Biochemist: The target is a DUF2059 domain-containing protein from Chitinophaga.

Target sequence: MKKILFFFAFFLGVHAVQAQASKAPLQDLSGVTTSIMSKLSAKLGLTEVQQPKLTTLVTNFLTQKEQILPLQDTNPTAYTKKLASMQHGLFGAFKRILQADQYTALEALKPPANDVTNVLSKLFY

Starting minibinder: DELALFLELFIIYVFDEDNEELFAEYGLDFEEALRALRGLSKEEIMELQRLMQRFWGEVWAEFEEDEEGFDDEEIDKKFLEMLREFIERLERRQ

Folding the sequences together gives this model.
């Protein structure tokens, strides 16, 4: 499965963010990213070199996730496939940026699927 | 520097050893391509960035016209063909 290239294509296509993809109220993508990065930095002990790399990855992942959200209703099989490819790419990049112990700690932070109060659910689900 | 970050993340995503066989399928030598990208000038990095922006814009335009969008395999093919052409263009300049 070649999911990492699909996510990467979005990562580099910042201008495509202007597409009218999202119909859900996306109130504060920057604020959500800030909350995620605050938690990851604290829980993983991110270095100053790691922080901008993860921030860019999380920002782009959430933006792309918003753009595919309409598929959840119109073509849920395609949505699931694209989200899985995006997540594989994201966590693959995390694994190459993080030290092994940091990545293990990241995996341990995965919230239960029904936890709507944990901001990390937006990465894992 | 934002350009340096862009290129580093491009390399992290694209030049994963798990993708090496895919590179060969589309006529790319993994190590030679990586070496070419690590040698890019600032202007060449900006050119790559603009190509990526155009590539993604085309992917999204087709996605909007057909709700099922591109097959991931077709996206990978188009991406690697674009990357090969970019590298070949750089080599012709030298």
């Amino acid at each position: 499965m070649k999911k990492i290239l699909f996510f990467f294509a979005f990562f580099l296509g910042v201008h495509a963010v202007q597409a009218q993809a999202s119909k859900a109220p996306l109130q504060d993508l920057s604020g959500v990213t800030t909350s995620i990065m605050s938690k990851l930095s604290a829980k993983l002990g991110l270095t100053e070199v790691q922080q901008p790399k993860l921030t860019t990855l999380v920002t782009n992942f959430l933006t792309q996730k918003e753009q595919i959200l309409p598929l959840q209703d119109t073509n849920p099989t395609a949505y699931t496939k694209k989200l899985a490819s995006m997540q594989h790419g994201l966590f693959g990049a995390f694994k190459r940026i993080l030290q092994a112990d940091q990545y293990t700690a990241l995996e341990a932070l995965k919230p239960p699927a029904n936890d709507v109060t944990n901001v990390l659910s937006k990465l894992f689900y | 520097d934002e350009l340096a970050l862009f290129l580093e993340l491009f390399i992290i995503y694209v030049f994963d050893e798990d993708n090496e066989e895919l590179f060969a399928e589309y006529g790319l030598d993994f190590e030679e391509a990586l070496r070419a990208l690590r040698g890019l000038s600032k202007e060449e990095i900006m050119e790559l960035q603009r190509l990526m922006q155009r590539f993604w814009g085309e992917v999204w335009a087709e996605f909007e016209e057909d709700e099922e969008g591109f097959d991931d395999e077709e996206i990978d093919k188009k991406f690697l063909e674009m990357l090969r052409e970019f590298i070949e263009r750089l080599e012709r300049r030298q």

All structures and binding outcomes here are computed predictions, not measurements.

What comes of changing binder Glu8 to Met and Glu64 to Ala?

Structural biologist: Predicted affinity falls sharply. Glu8, in helix 1, forms a salt bridge with target Lys53, while Glu64 only grazes target Gln20. The variant has no reliable pose. Losing the charge pair is a plausible cause, but the replacements aren't tested separately.

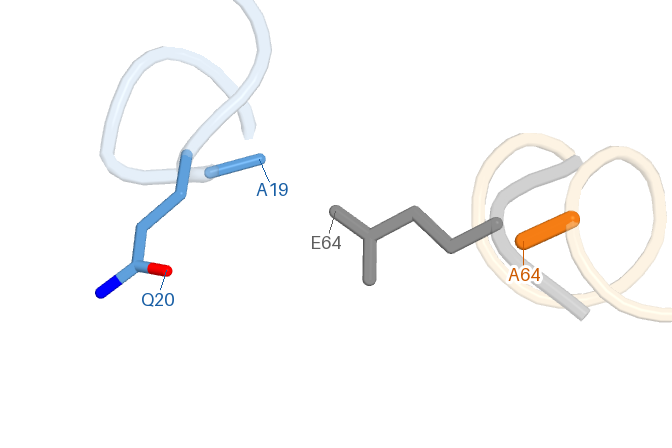
Glu64 to Ala, overlaid on the earlier pose near target Ala19 and Gln20, with the old side chain gray, the new orange and target residues blue. Throughout, dashed lines are the polar contacts of just the one model drawn; the text follows the consensus of the predictions, so the two can differ.

Biochemist: Keeping the start as the parent, what about Phe55 to Trp and Asp72 to Tyr?

Structural biologist: A large predicted loss. Phe55 has no consistent target contact and Asp72 only brushes target Lys81. The variant can't be placed confidently, and those sparse contacts don't explain why.

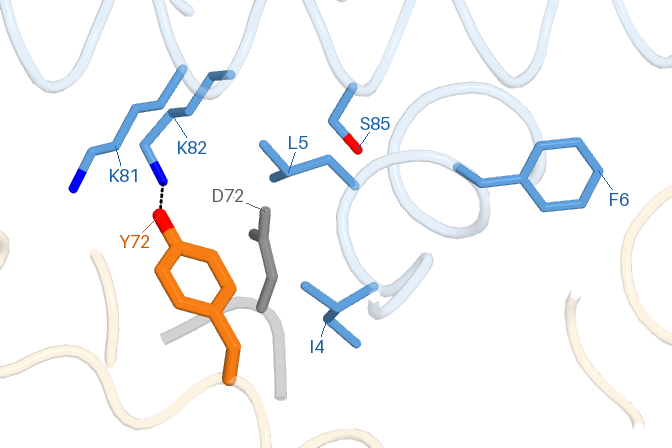
Asp72 to Tyr, with target Lys81, Lys82 and Ser85.

Biochemist: And Phe10 to His with Glu67 to Asp?

Structural biologist: Again predicted affinity falls steeply. Binder Phe10 has no steady partner, and loop residue Glu67 skims target Leu71 and Thr74. With no dependable pose, the cause stays unclear.

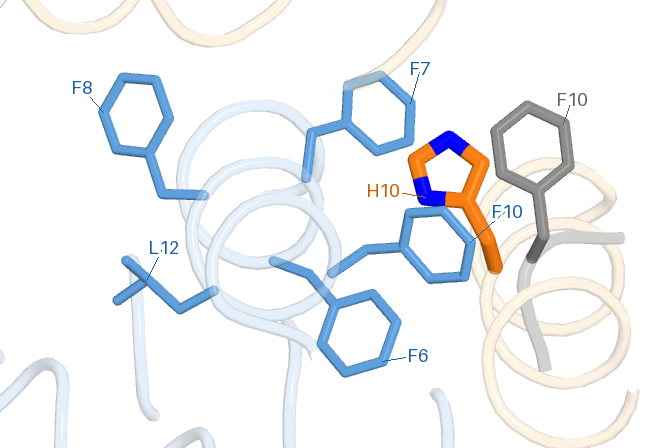
Binder Phe10 to His, with target Phe6, Phe7, Phe8, Phe10 and Leu12.

Biochemist: What does Leu9 to Met do?

Structural biologist: Predicted affinity falls. Leu9 rests against target Thr56 and Leu57, and with methionine the pose becomes uncertain. Both are hydrophobic, so leucine's branched shape may matter.

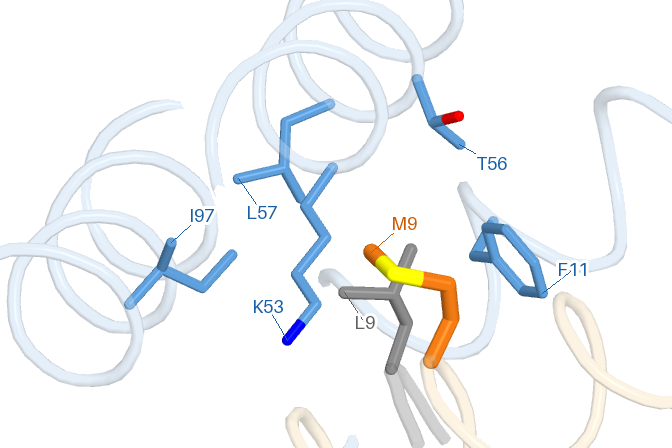
Leu9 to Met, with target Lys53, Thr56 and Leu57.

Biochemist: How about Asp18 to Glu and Trp60 to Met?

Structural biologist: Predicted affinity rises, and this variant becomes the parent. Loop residue Asp18 has no steady contact, whereas the longer glutamate hydrogen-bonds to target His88. In helix 4, Trp60 lies against target Gln67 and Ile68, while methionine just grazes Gln67. Binder Trp56 gains a hydrogen bond to that glutamine, and binder Asp72 a salt bridge to target Lys82. Either replacement could be responsible.

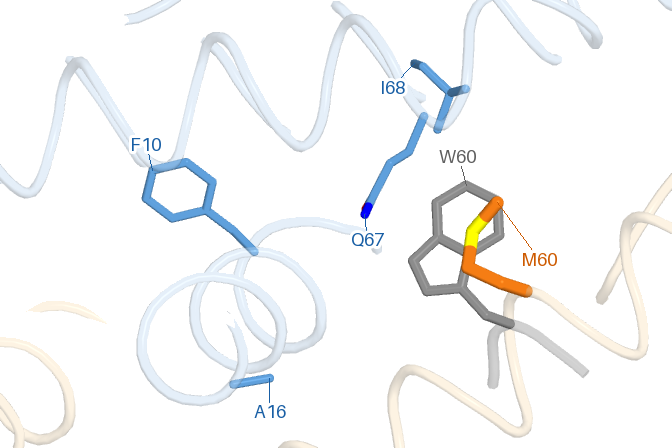
Trp60 to Met, with target Gln67 and Ile68.

Biochemist: Then Met60 to His?

Structural biologist: That brings a large predicted loss. Histidine loses even methionine's light contact, the binder shifts, and the new bonds from its Trp56 and Asp72 disappear. A polar ring may suit this spot less than a flexible, nonpolar chain.

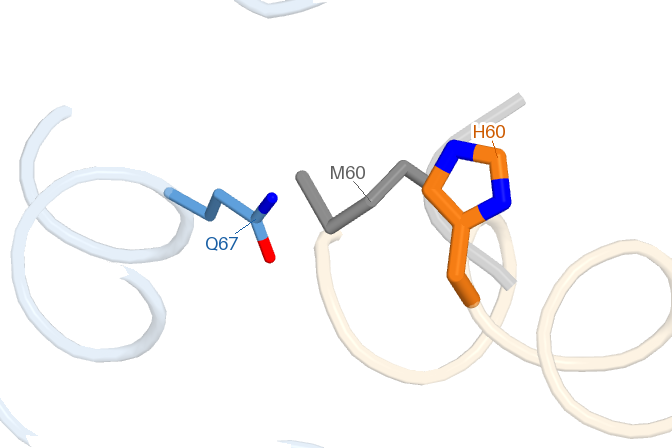
Met60 to His, with target Gln67.

Biochemist: What happens with binder Phe10 to Asp?

Structural biologist: Predicted affinity falls. The phenylalanine only brushes target Phe11, while aspartate hydrogen-bonds to the backbone of target Phe11 and Leu12. But the pose moves, costing binder Glu8 its packing against target Lys53 and binder Trp56 its hydrogen bond, which may outweigh the additions.

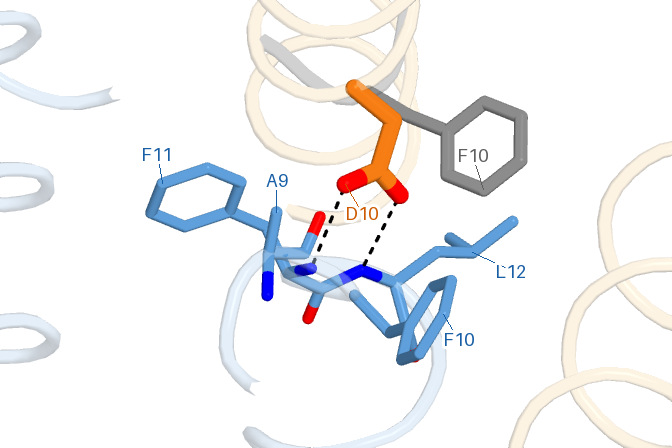
Binder Phe10 to Asp, with target Ala9, Phe10, Phe11 and Leu12.

Biochemist: And Leu9 to Phe together with Val14 to Ile?

Structural biologist: The predicted loss is large. In the parent, Leu9 meets target Phe11, Thr56 and Leu57, and Val14 meets target Phe8. No reliable pose emerges. Both side chains grow, so either might crowd the interface along helix 1.

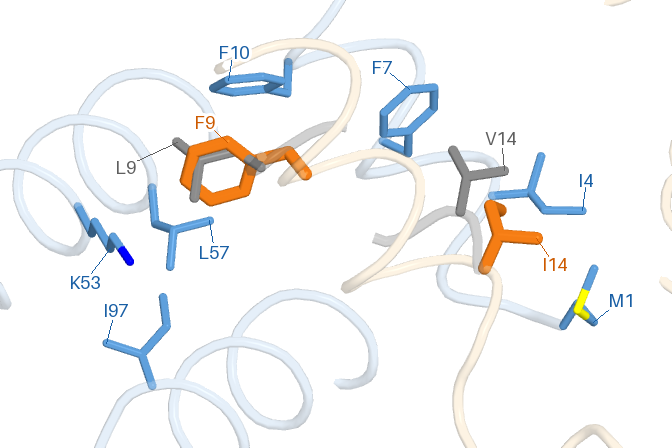
Leu9 to Phe and Val14 to Ile, with target Phe7, Phe10, Lys53 and Leu57.

Biochemist: What about Tyr13 to Gln?

Structural biologist: A predicted gain, so Gln13 is carried forward. Tyrosine touches a broad patch including target Phe7, Phe10, Leu57 and Ala93; glutamine touches target Ala9 and Leu57. The binder repositions, bringing its Leu9 against target Lys53 and its Met52 against target Phe10. The smaller side chain may let other residues settle better.

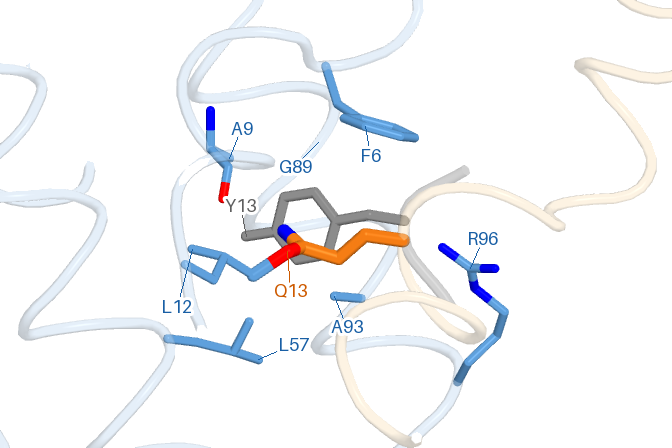
Tyr13 to Gln, with target Ala9, Leu57, Gly89 and Ala93.

Biochemist: How do Val59 to Glu and Glu67 to Pro fare?

Structural biologist: Predicted affinity rises, and both join the parent. Val59 in helix 4 has no steady partner, but glutamate lies against target Phe7 and forms a salt bridge with target Lys82. In the loop, proline nestles against target Leu71, which Glu67 only skims. Charge pairing and nonpolar contact could each help, though their shares are unknown.

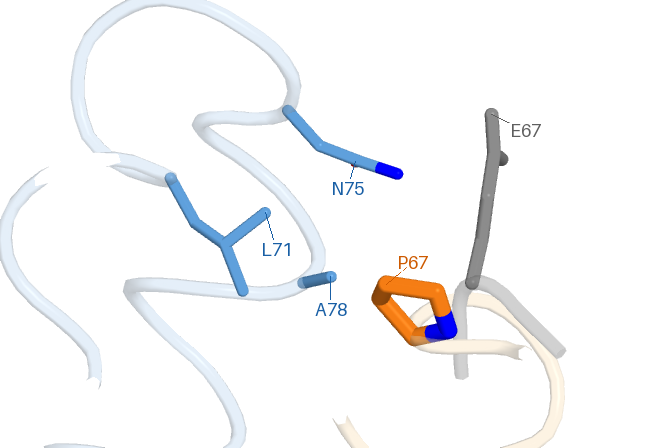
Glu67 to Pro, with the old binder overlaid on the new pose near target Leu71, Asn75 and Ala78.

Biochemist: And Ile12 to Met with Glu59 to Val?

Structural biologist: Predicted affinity falls a long way. Methionine keeps isoleucine's contacts with target Ala93 and Ile97, but the pose shifts and the backbones of binder residues 12 and 15 lose their hydrogen bonds to target Arg96. Valine also gives up position 59's salt bridge. Either loss could matter.

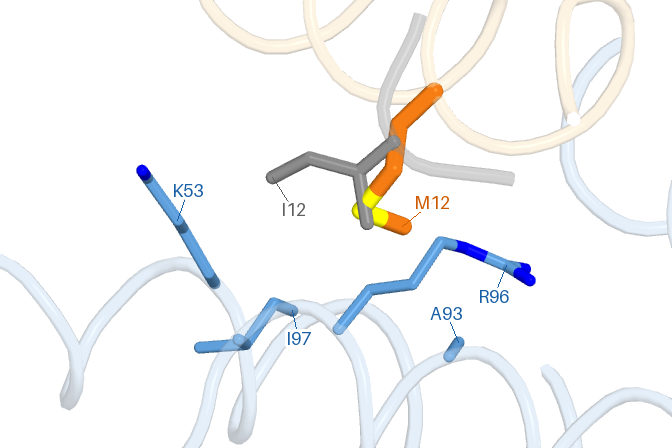
Ile12 to Met, with target Ala93, Arg96 and Ile97.

Biochemist: What of Leu5 to Ile and Glu21 to Arg?

Structural biologist: A steep predicted loss. Isoleucine keeps leucine's contact with target Lys53 and adds target Pro52; Arg21 grazes target Met1, where glutamate has no steady partner. Binder Phe15 and Asp16 lose contacts with target Arg96, which may contribute, but neither replacement can be singled out.

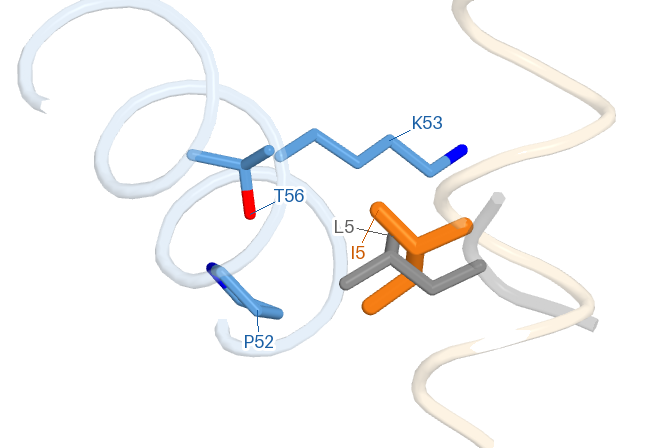
Binder Leu5 to Ile, with target Pro52, Lys53 and Thr56.

Biochemist: How about Asp16 to Lys and Glu68 to Asp?

Structural biologist: Predicted affinity falls sharply, with no trustworthy pose. Both sit in loops, Asp16 against target Arg96 and Glu68 lightly touching target Asn75 and Ala78. Lysine beside arginine could be repelled.

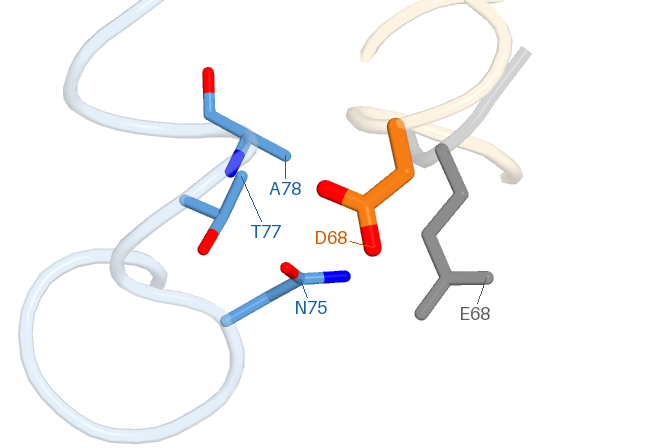
Glu68 to Asp, overlaid on the earlier pose near target Asn75, Thr77 and Ala78.

Biochemist: And Leu22 to Thr with Gly57 to Asn?

Structural biologist: There is a predicted loss. Leu22, in helix 2, leans on target Lys3 and Leu5, contacts the shorter threonine lacks. Position 57 has no steady partner either way. The pose also shifts, separating binder Glu59 and Phe70 from target Phe7, so reduced packing may be the reason.

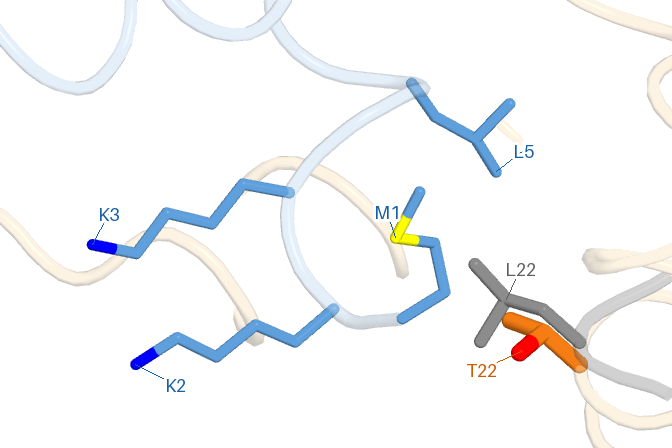
Leu22 to Thr, with target Met1, Lys2, Lys3 and Leu5.

Biochemist: What does Glu68 to Asp do alone?

Structural biologist: Predicted affinity is essentially unchanged, and the parent stays. Aspartate turns a glancing contact with target Asn75 into a hydrogen bond, perhaps offset by packing lost at target Lys3 and Phe7. This points to Asp16 to Lys as the main liability in the earlier pair.

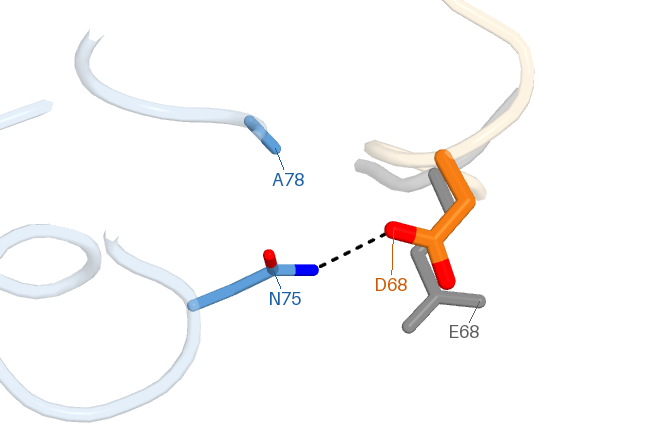
Glu68 to Asp, with target Asn75 and Ala78.

Biochemist: What about Trp56 to Phe and Pro67 to Arg?

Structural biologist: A large predicted loss follows. Trp56 rests on target Phe7, whereas phenylalanine meets target Phe8 and Ala9. Arginine scarcely reaches target Leu71, proline's partner, and binder Glu59 loses its salt bridge. Either replacement may unsettle helix 4 and the following loop.

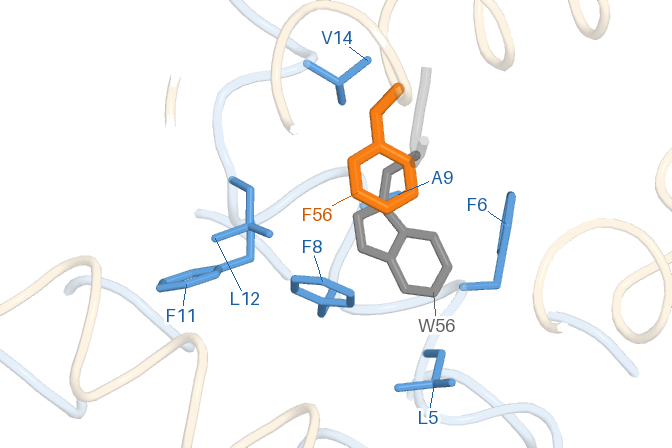
Trp56 to Phe, with target Phe6, Phe8 and Ala9.

Biochemist: And Phe70 to Glu?

Structural biologist: Predicted affinity falls heavily. This loop phenylalanine fits among target Phe7, Lys81, Lys82 and Ser85, while glutamate merely brushes Lys82. Despite the nearby positive charges, the site seems to prefer a ring, which can lie along the lysines' hydrocarbon stems.

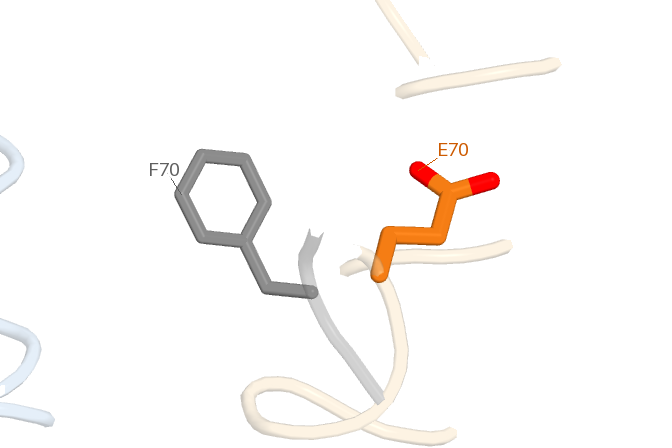
Phe70 to Glu, with the old binder overlaid on the new pose and no target residue close enough to draw.

Biochemist: What comes of Leu9 to Val and Asp16 to Trp?

Structural biologist: The predicted loss is large, and the pose uncertain. Leu9 sits among target Phe10, Lys53, Thr56 and Leu57, a space valine may underfill. Tryptophan adds bulk and removes the negative charge beside target Arg96. Their effects can't be separated.

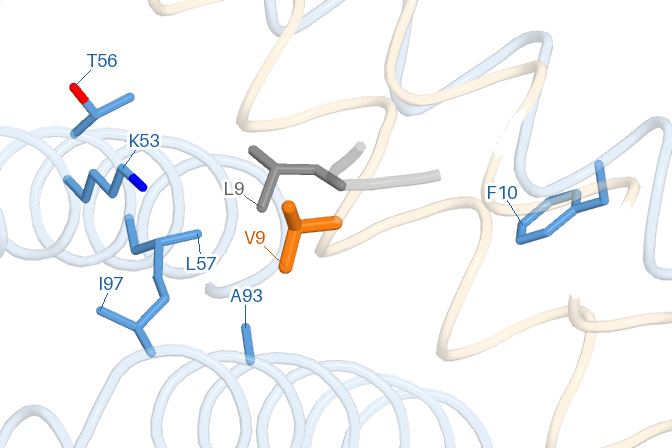
Leu9 to Val, with target Phe10, Lys53, Thr56 and Leu57.

Biochemist: Which design is best overall?

Structural biologist: The one carrying Tyr13 to Gln, Asp18 to Glu, Val59 to Glu, Trp60 to Met and Glu67 to Pro. It shows a large predicted gain over the start, with a confidently modelled interface.

Its sequence: DELALFLELFIIQVFDEENEELFAEYGLDFEEALRALRGLSKEEIMELQRLMQRFWGEEMAEFEEDPEGFDDEEIDKKFLEMLREFIERLERRQ

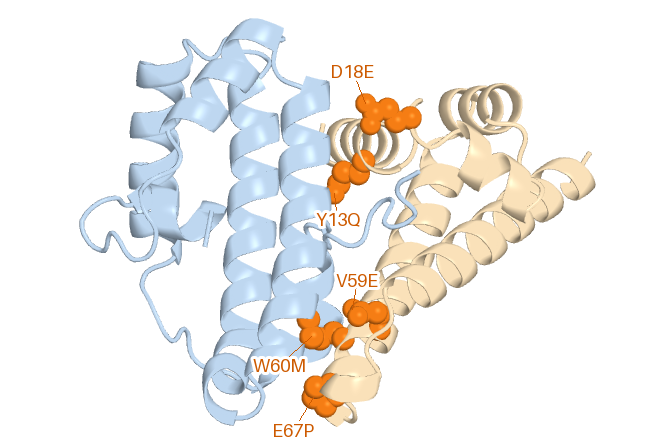
The final complex, with the target pale blue, the binder pale orange and side chains that differ from the start as orange spheres.

Biochemist: So what does this target want from a binder?

Structural biologist: On binder helix 1, the predictions favor leucine at 9 against target Thr56 and Leu57, and glutamine over tyrosine at 13. The best design also keeps Leu5 and acidic Glu8 against target Lys53, and Ile12 against target Ala93 and Ile97. Target Arg96 takes hydrogen bonds from the binder backbone at 12 and 15, with binder Asp16 alongside.

Around helix 4 and the following loop, they favor an aromatic ring at 70, which shares target Phe7 with binder Trp56. Glutamate at 59 for target Lys82, methionine at 60 for target Gln64 and Ile68, and proline at 67 for target Leu71 also look favorable, though each arrives in a paired replacement.

The predictions argue against reshaping Leu9, putting histidine at 60 or an acid at 10 or 70, and probably against a positive charge at 16. They also caution against adding a hydrogen bond at the expense of packing elsewhere.